Nanobody mutations against a bacterial SUI1 domain-containing protein

The target is a bacterial SUI1 domain-containing protein: MKKNKNKQDGIVYSTSNTFSTKNKESEIERETLLPEKQNLRVFIEKNHRGGKTVTLVKGFMGKENDLELLGKELKVKCGTGGSVKNGEIIIQGDVRNKVLEYLIKKGYKAK

Starting nanobody, numbered sequentially along the chain: QVQLVESGGGSAQPGGSLRLSCAVSGSTKLIISLGWFRQAPGKQRELVARIIRLGISPNYADSVKGRFTISRDNGWNTVYLQSNSLKPEDSAVYYCNVKKFPDDSDDEVEYWGQGTQVTVSS

The predicted pose of the binder on its target:
Amino acid sequence: MKKNKNKQDGIVYSTSNTFSTKNKESEIERETLLPEKQNLRVFIEKNHRGGKTVTLVKGFMGKENDLELLGKELKVKCGTGGSVKNGEIIIQGDVRNKVLEYLIKKGYKAK
Amino acid sequence: QVQLVESGGGSAQPGGSLRLSCAVSGSTKLIISLGWFRQAPGKQRELVARIIRLGISPNYADSVKGRFTISRDNGWNTVYLQSNSLKPEDSAVYYCNVKKFPDDSDDEVEYWGQGTQVTVSS
């Protein structure tokens, strides 16, 4: 699901140096930081019902669609299920090492 | 599904420039990469430049480094190739390429445009 707002598709320009009048932060998600500027943290938790282990990736700074893509890539790399909720990636299983390996390979600072 | 439409091809003199554009319509949500490939007669299609959404990028073929610049809009709806210092060996059909995940599949899918001809005089 995604709303095609022409504001996100437009070329960012300053016709009168009044760029602040296009307050993108209040209407549009913040720009995604480059991988080397991200500080990701990867945790193991049991889910709320106490039976299944999940691996959580926290600390991502950027647009929700970018986080969703990262979650999809991690899910595929780890060969398991996963989702994105509340700005965090949730991967089923105890796969912290695989997640860290992938993130570091892609240029992220992760621990 | 996405649809890709290239524009900006044409003829140039050696040392000249062309700016290629590719309009990407459809869902851009799970795009992995946007890029340009080219194919000269009798040759295999080769990567020219690629932007990887989540990773180290852009990537350029050695033959175009320092001369070509790939860029995109914020929404992933347009990718550009600024092609400077053109040489006759840059003559080829240039293709826009998008790689993405479908919403409910783990299998990456590639999409290609129909291509735009670039011809640099010898």

All structures and changes in binding described here are predicted, not measured.

Incorporating L30->K, G55->A, F101->Q and D106->T into the nanobody is predicted to reduce affinity sharply, so the starting design remains the template. The variant has no reliable pose. In the template, binder F101 lies against target L69, K72 and V76, and binder D106 forms salt bridges with target K72 and K75. Losing the ring and the charge is probably costly, though neither is tested alone.

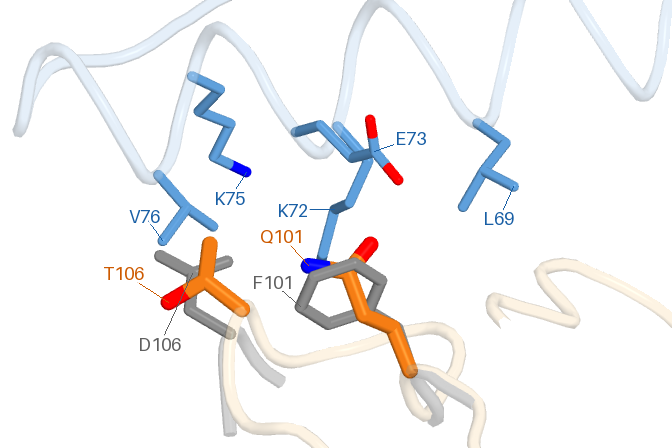
F101->Q and D106->T overlaid on the template's pose, with old side chains gray, new ones orange, and target L69, K72, E73, K75 and V76 blue. These views use one predicted model apiece and draw its polar contacts as dashes; the text counts only contacts that most of the models share.

After I56->G, the binder is expected to hold the target more tightly, and this variant becomes the template. The isoleucine in CDR2 has no stable contact, while the glycine grazes target L34 and P35. Removing bulk may let the loop settle closer.

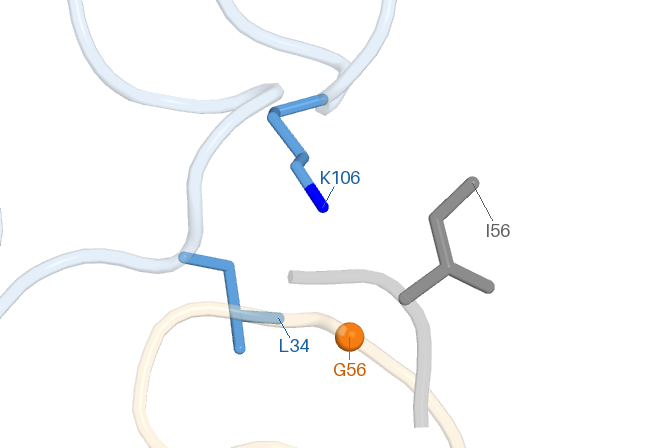
I56->G with target L34 and K106.

The variant with K29->N, L30->Q, G55->V and G56->M is a far worse predicted binder than the template and is dropped. It cannot be placed with confidence. Likely costs are the charge that pairs binder K29 with target E68, the hydrophobic contact of binder L30 with target L69, and the flexibility of both glycines.

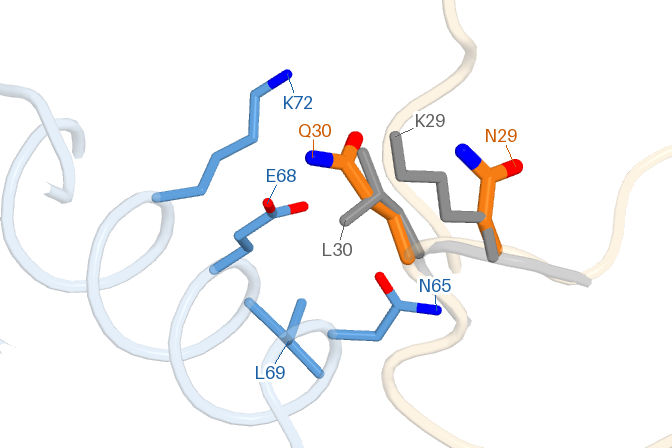
L30->Q and K29->N overlaid on the template's pose, with target N65, E68, L69 and K72.

K99->L yields a binder predicted to grip the target more firmly, and it is carried forward. Neither side chain at this CDR3 position steadily touches the target, so contacts do not explain the gain. Leucine may help support the binding loops.

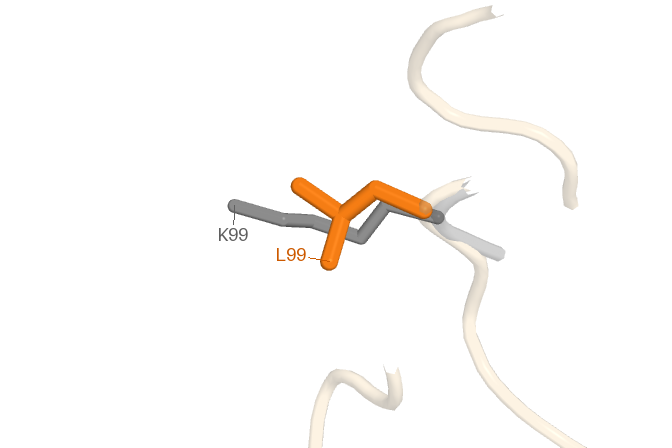
K99->L, with no target residue near enough to draw.

Should L54->V be adopted, the target is expected to be held far more weakly, so leucine stays. In CDR2, binder L54 fits against target D66, L69 and L70. Valine keeps D66 and L69 but loses L70. Since both side chains are hydrophobic, the leucine's reach and shape appear to matter.

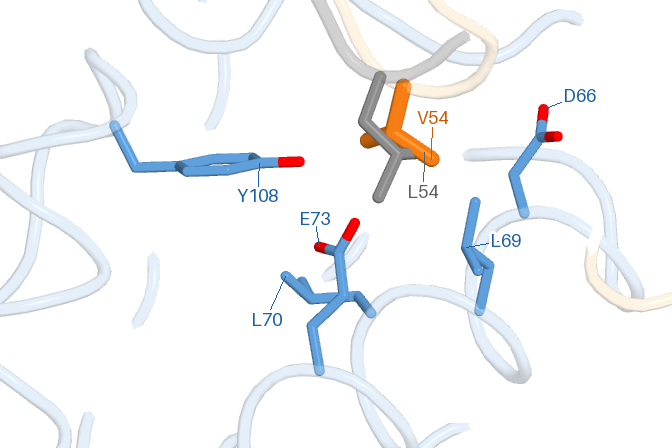
L54->V with target D66, L69, L70, E73 and Y108.

For L30->G, G55->Q, S105->T and D106->E together, the computed effect on binding is strongly unfavorable, and the template stands. No dependable pose emerges. Glycine removes the side chain resting on target L69. The conservative CDR3 mutations might also disturb the backbone hydrogen bond from binder S105 to target K72, or the neighboring salt bridges.

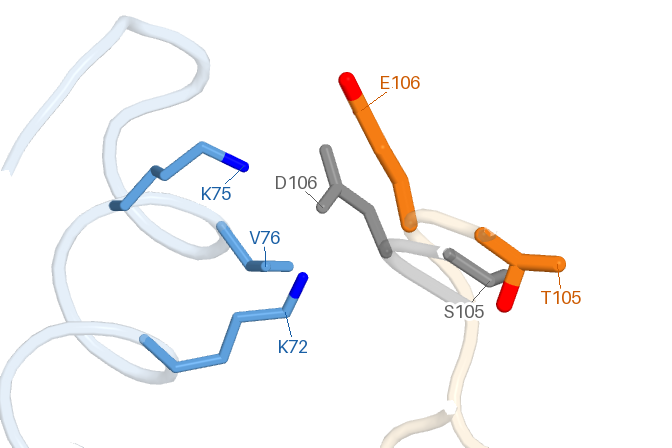
D106->E and S105->T overlaid on the template's pose, with target K72, K75 and V76.

Incorporating L30->F, R53->N, L54->T and G56->S is predicted to reduce affinity greatly, and the set is discarded. Binder F30 spreads over target N65, E68, L69 and K72, and binder S56 gains a hydrogen bond to target E36. However, binder N53 loses the salt bridge to target D66, and T54 no longer reaches target L69 or L70. Binder K29 also loses its bridge to target E68, and D106 its contact with target V76. The losses seem to outweigh the gains.

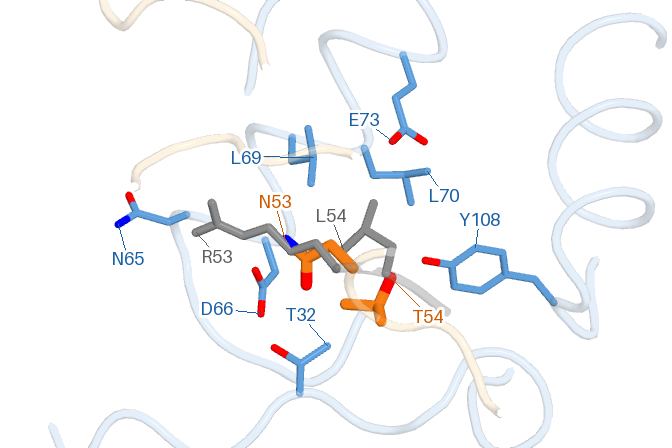
L54->T and R53->N with target residues including D66, L69 and L70.

After I31->D, I32->F, L54->K and S105->E, the modelled hold on the target is much looser, and the template is unchanged. The variant's placement is uncertain. Putting a lysine where binder L54 meets target L69 and L70 is one plausible cause, but the other mutations may contribute.

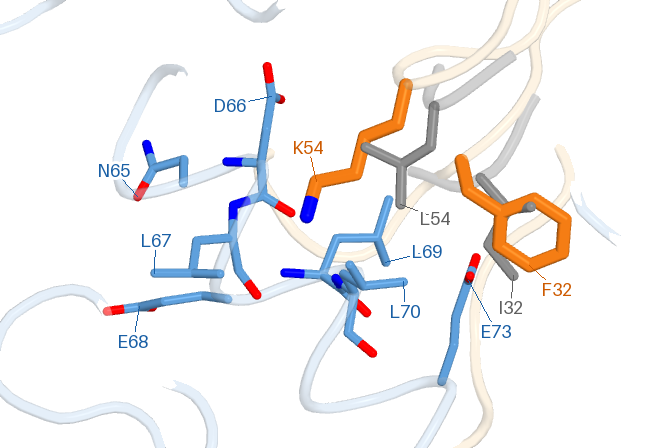
L54->K and I32->F overlaid on the template's pose, with target residues including D66, L69, L70 and E73.

The variant with T28->I, I31->L, E108->P and E110->D is predicted to bind about as well as the template and is not kept. Binder position 31 brushes target L69 before and after, and the other mutated positions make no lasting contact. The salt bridge from binder K29 to target E68 disappears, which suggests it is dispensable.

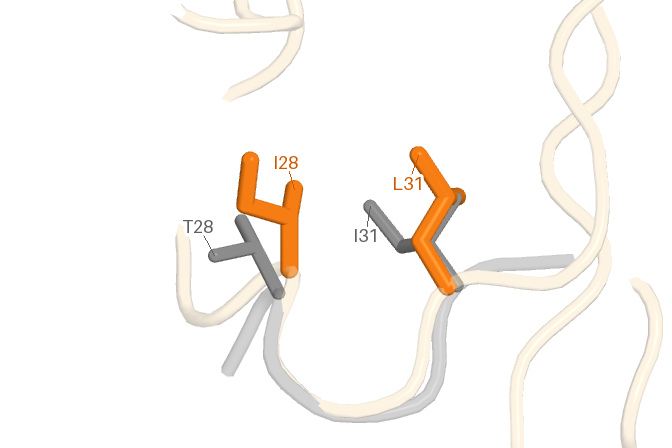
I31->L and T28->I, with no target residue near enough to draw.

Combining L30->F, I31->L, I52->E and E108->P yields a firmer predicted grip, and all four enter the template. In CDR1, F30 covers target E68, L69 and K72, where leucine meets only L69. Binder L31 still brushes target L69, E52 gains a salt bridge to target K106, and P108 now skims target V76. Binder D106 shifts its packing from target V76 to K75, and binder K29 loses its bridge to target E68. This step cannot credit any one mutation.

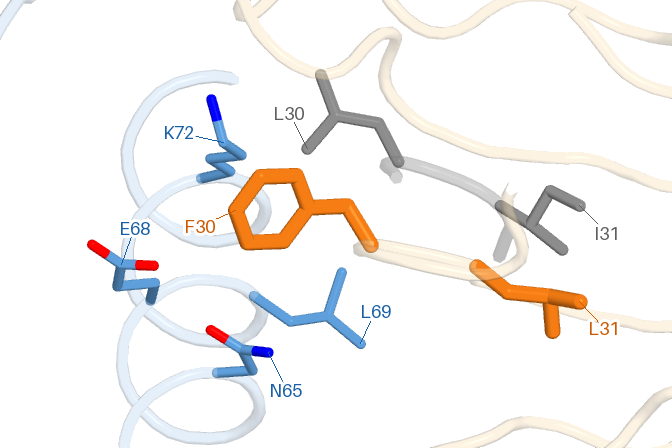
L30->F and I31->L with target N65, E68, L69 and K72.

Should G56->S be adopted, the target is expected to be held about equally tightly, so glycine stays. Serine trades a faint touch on target P35 for a hydrogen bond to target E36, while binder D106 stops packing against target K75. A small side chain seems to be tolerated here, but the new bond brings no net gain.

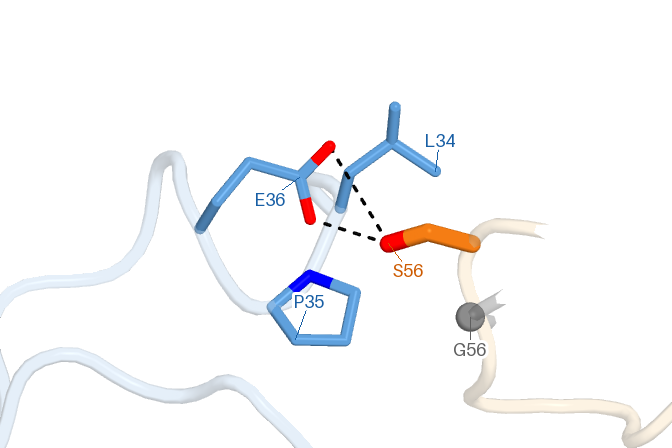
G56->S with target L34, P35 and E36.

The predicted effect of F30->G on binding is strongly unfavorable, and phenylalanine is retained. The ring's contacts with target E68, L69 and K72 shrink to a slight touch on L69. Binder D106 also loses its salt bridge to target K72 and its packing against K75. The ring may both cover the helix and position K72 for pairing with CDR3.

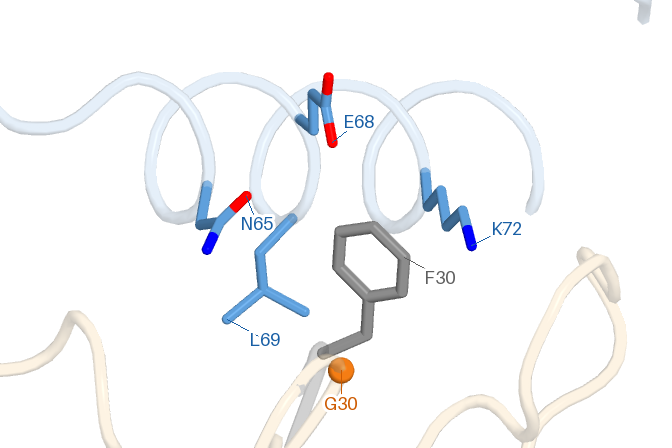
F30->G with target N65, E68, L69 and K72.

Incorporating I32->V is predicted to leave affinity about the same, and the template keeps isoleucine. Either residue only grazes target L69 and E73, so the missing methyl group probably does little at the interface.

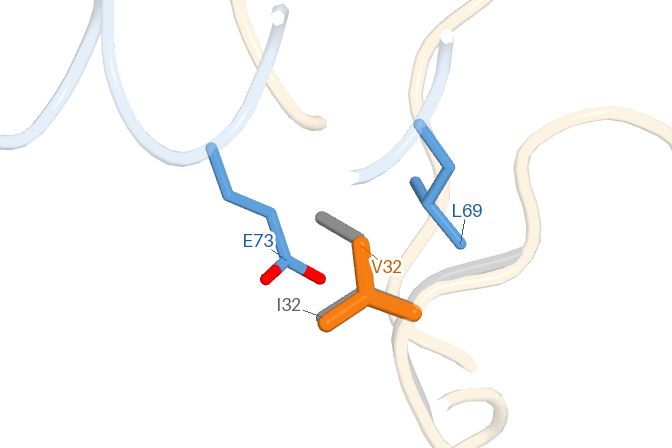
I32->V with target L69 and E73.

After K29->Y, L31->F, F101->D and D103->E, the binder is expected to hold on far more loosely, and none is kept. There is no trustworthy pose. Binder positions 29, 31 and 103 are marginal contacts in the template, whereas F101 lies across target L69, K72, E73 and V76. Replacing that ring with an acid near target E73 is a likely cause.

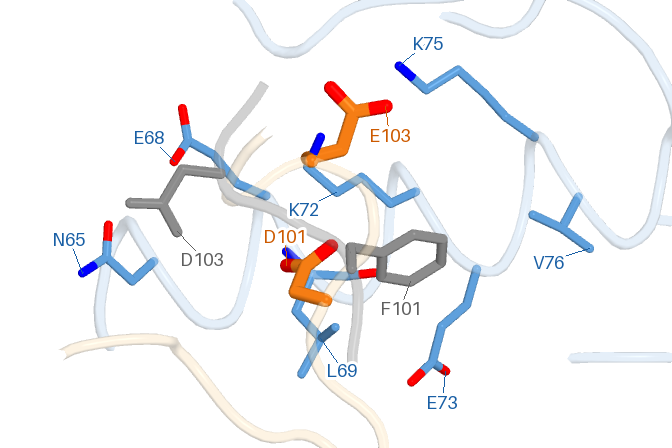
F101->D and D103->E overlaid on the template's pose, with target residues including L69, K72, E73 and V76.

The L31->R variant is a far worse predicted binder than the template and is set aside. Binder L31 only brushes target L69, yet with arginine the complex has no convincing pose. So slight a contact does not explain the loss. A long, charged side chain may disrupt the shape of CDR1 next to F30.

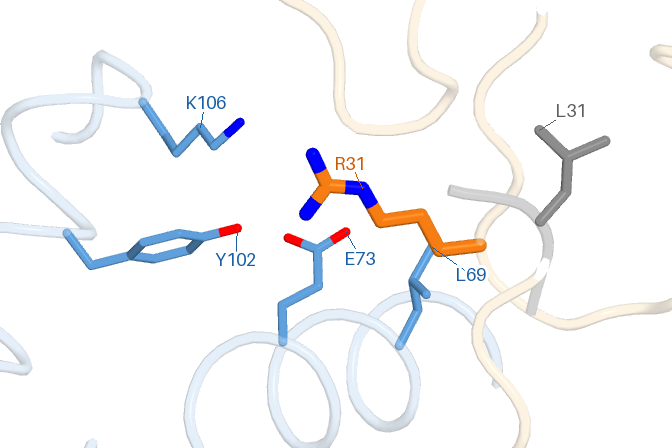
L31->R overlaid on the template's pose, with target L69, E73, Y102 and K106.

K29->Y yields a binder predicted to grip less firmly, so lysine stays. The lysine hardly meets target N65, whereas tyrosine rests against it and hydrogen-bonds to target E68. These added contacts leave the decline unexplained.

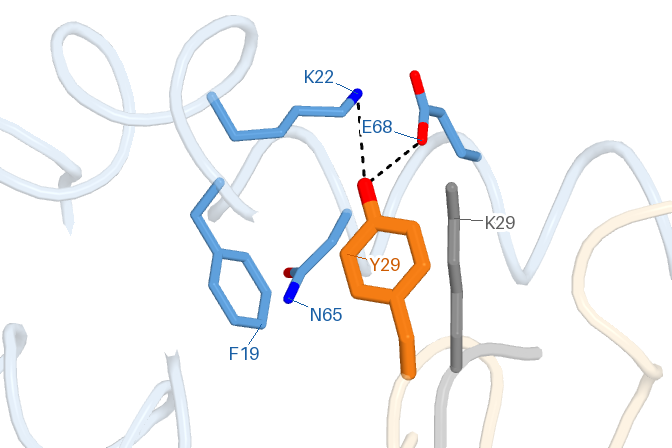
K29->Y with target F19, K22, N65 and E68.

Should E52->I be adopted, the target is expected to be held about as tightly, and the template keeps glutamate. This reversion removes the salt bridge to target K106 and puts no steady contact in its place. That bridge is therefore unlikely to account for the gain in the step that introduced it.

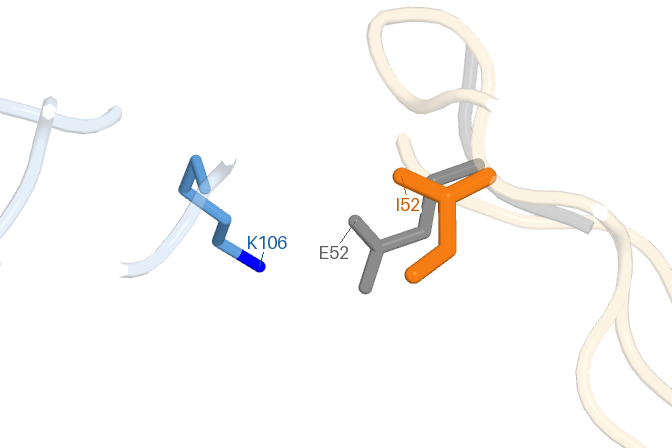
E52->I with target K106.

For L31->I, E52->I, L99->D and P108->E together, the computed effect on binding is strongly unfavorable, and the template is retained. No pose can be assigned confidently. Three mutations restore starting residues, and E52->I alone is neutral, so suspicion falls on L99->D. A preference for a hydrophobic residue there would fit the earlier gain from K99->L, although this step does not isolate it.

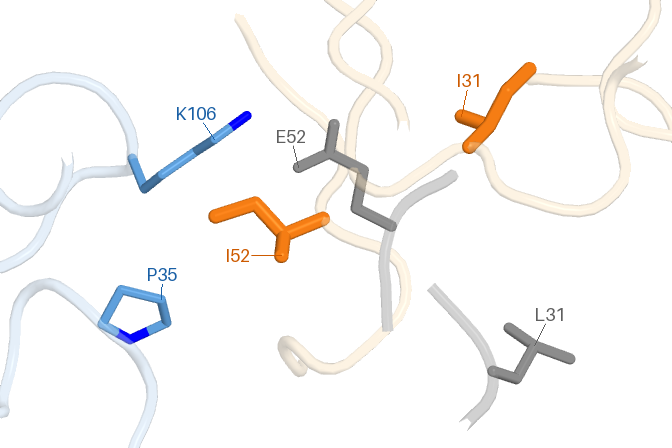
E52->I and L31->I with target P35 and K106.

The best design carries L30->F, I31->L, I52->E, I56->G, K99->L and E108->P. It has a confidently modelled interface and is predicted to bind far better than the starting nanobody.

Final sequence: QVQLVESGGGSAQPGGSLRLSCAVSGSTKFLISLGWFRQAPGKQRELVARIERLGGSPNYADSVKGRFTISRDNGWNTVYLQSNSLKPEDSAVYYCNVLKFPDDSDDPVEYWGQGTQVTVSS

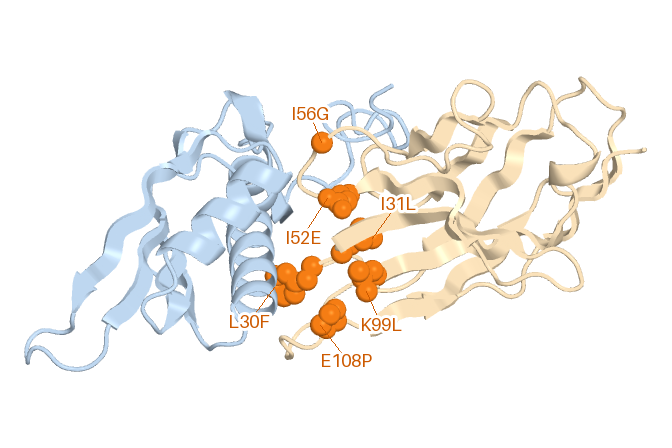
The final complex, with the target pale blue, the binder pale orange and side chains that differ from the start as orange spheres.

The predictions favor a binder that covers the target's helical surface from D66 to V76 with large hydrophobic side chains and matches its charges. Binder F30 and F101 both lie against target L69 and K72, and binder L54 reaches target L70. Around them, binder R53 pairs with target D66, binder D106 pairs with target K72 and K75, and the backbone of binder S105 bonds to target K72. Single mutations support the roles of F30 and L54, while the others rest on contacts and combined mutations.

Elsewhere in the binder, the predictions favor a small residue at 56, leucine over a charged residue at 99, and an aliphatic residue at 31. They argue against stripping the side chain from 30, shortening L54, making 101 polar, or placing arginine at 31 or tyrosine at 29. Extra polar bonds at the rim, to target E36 or K106, bring little predicted benefit.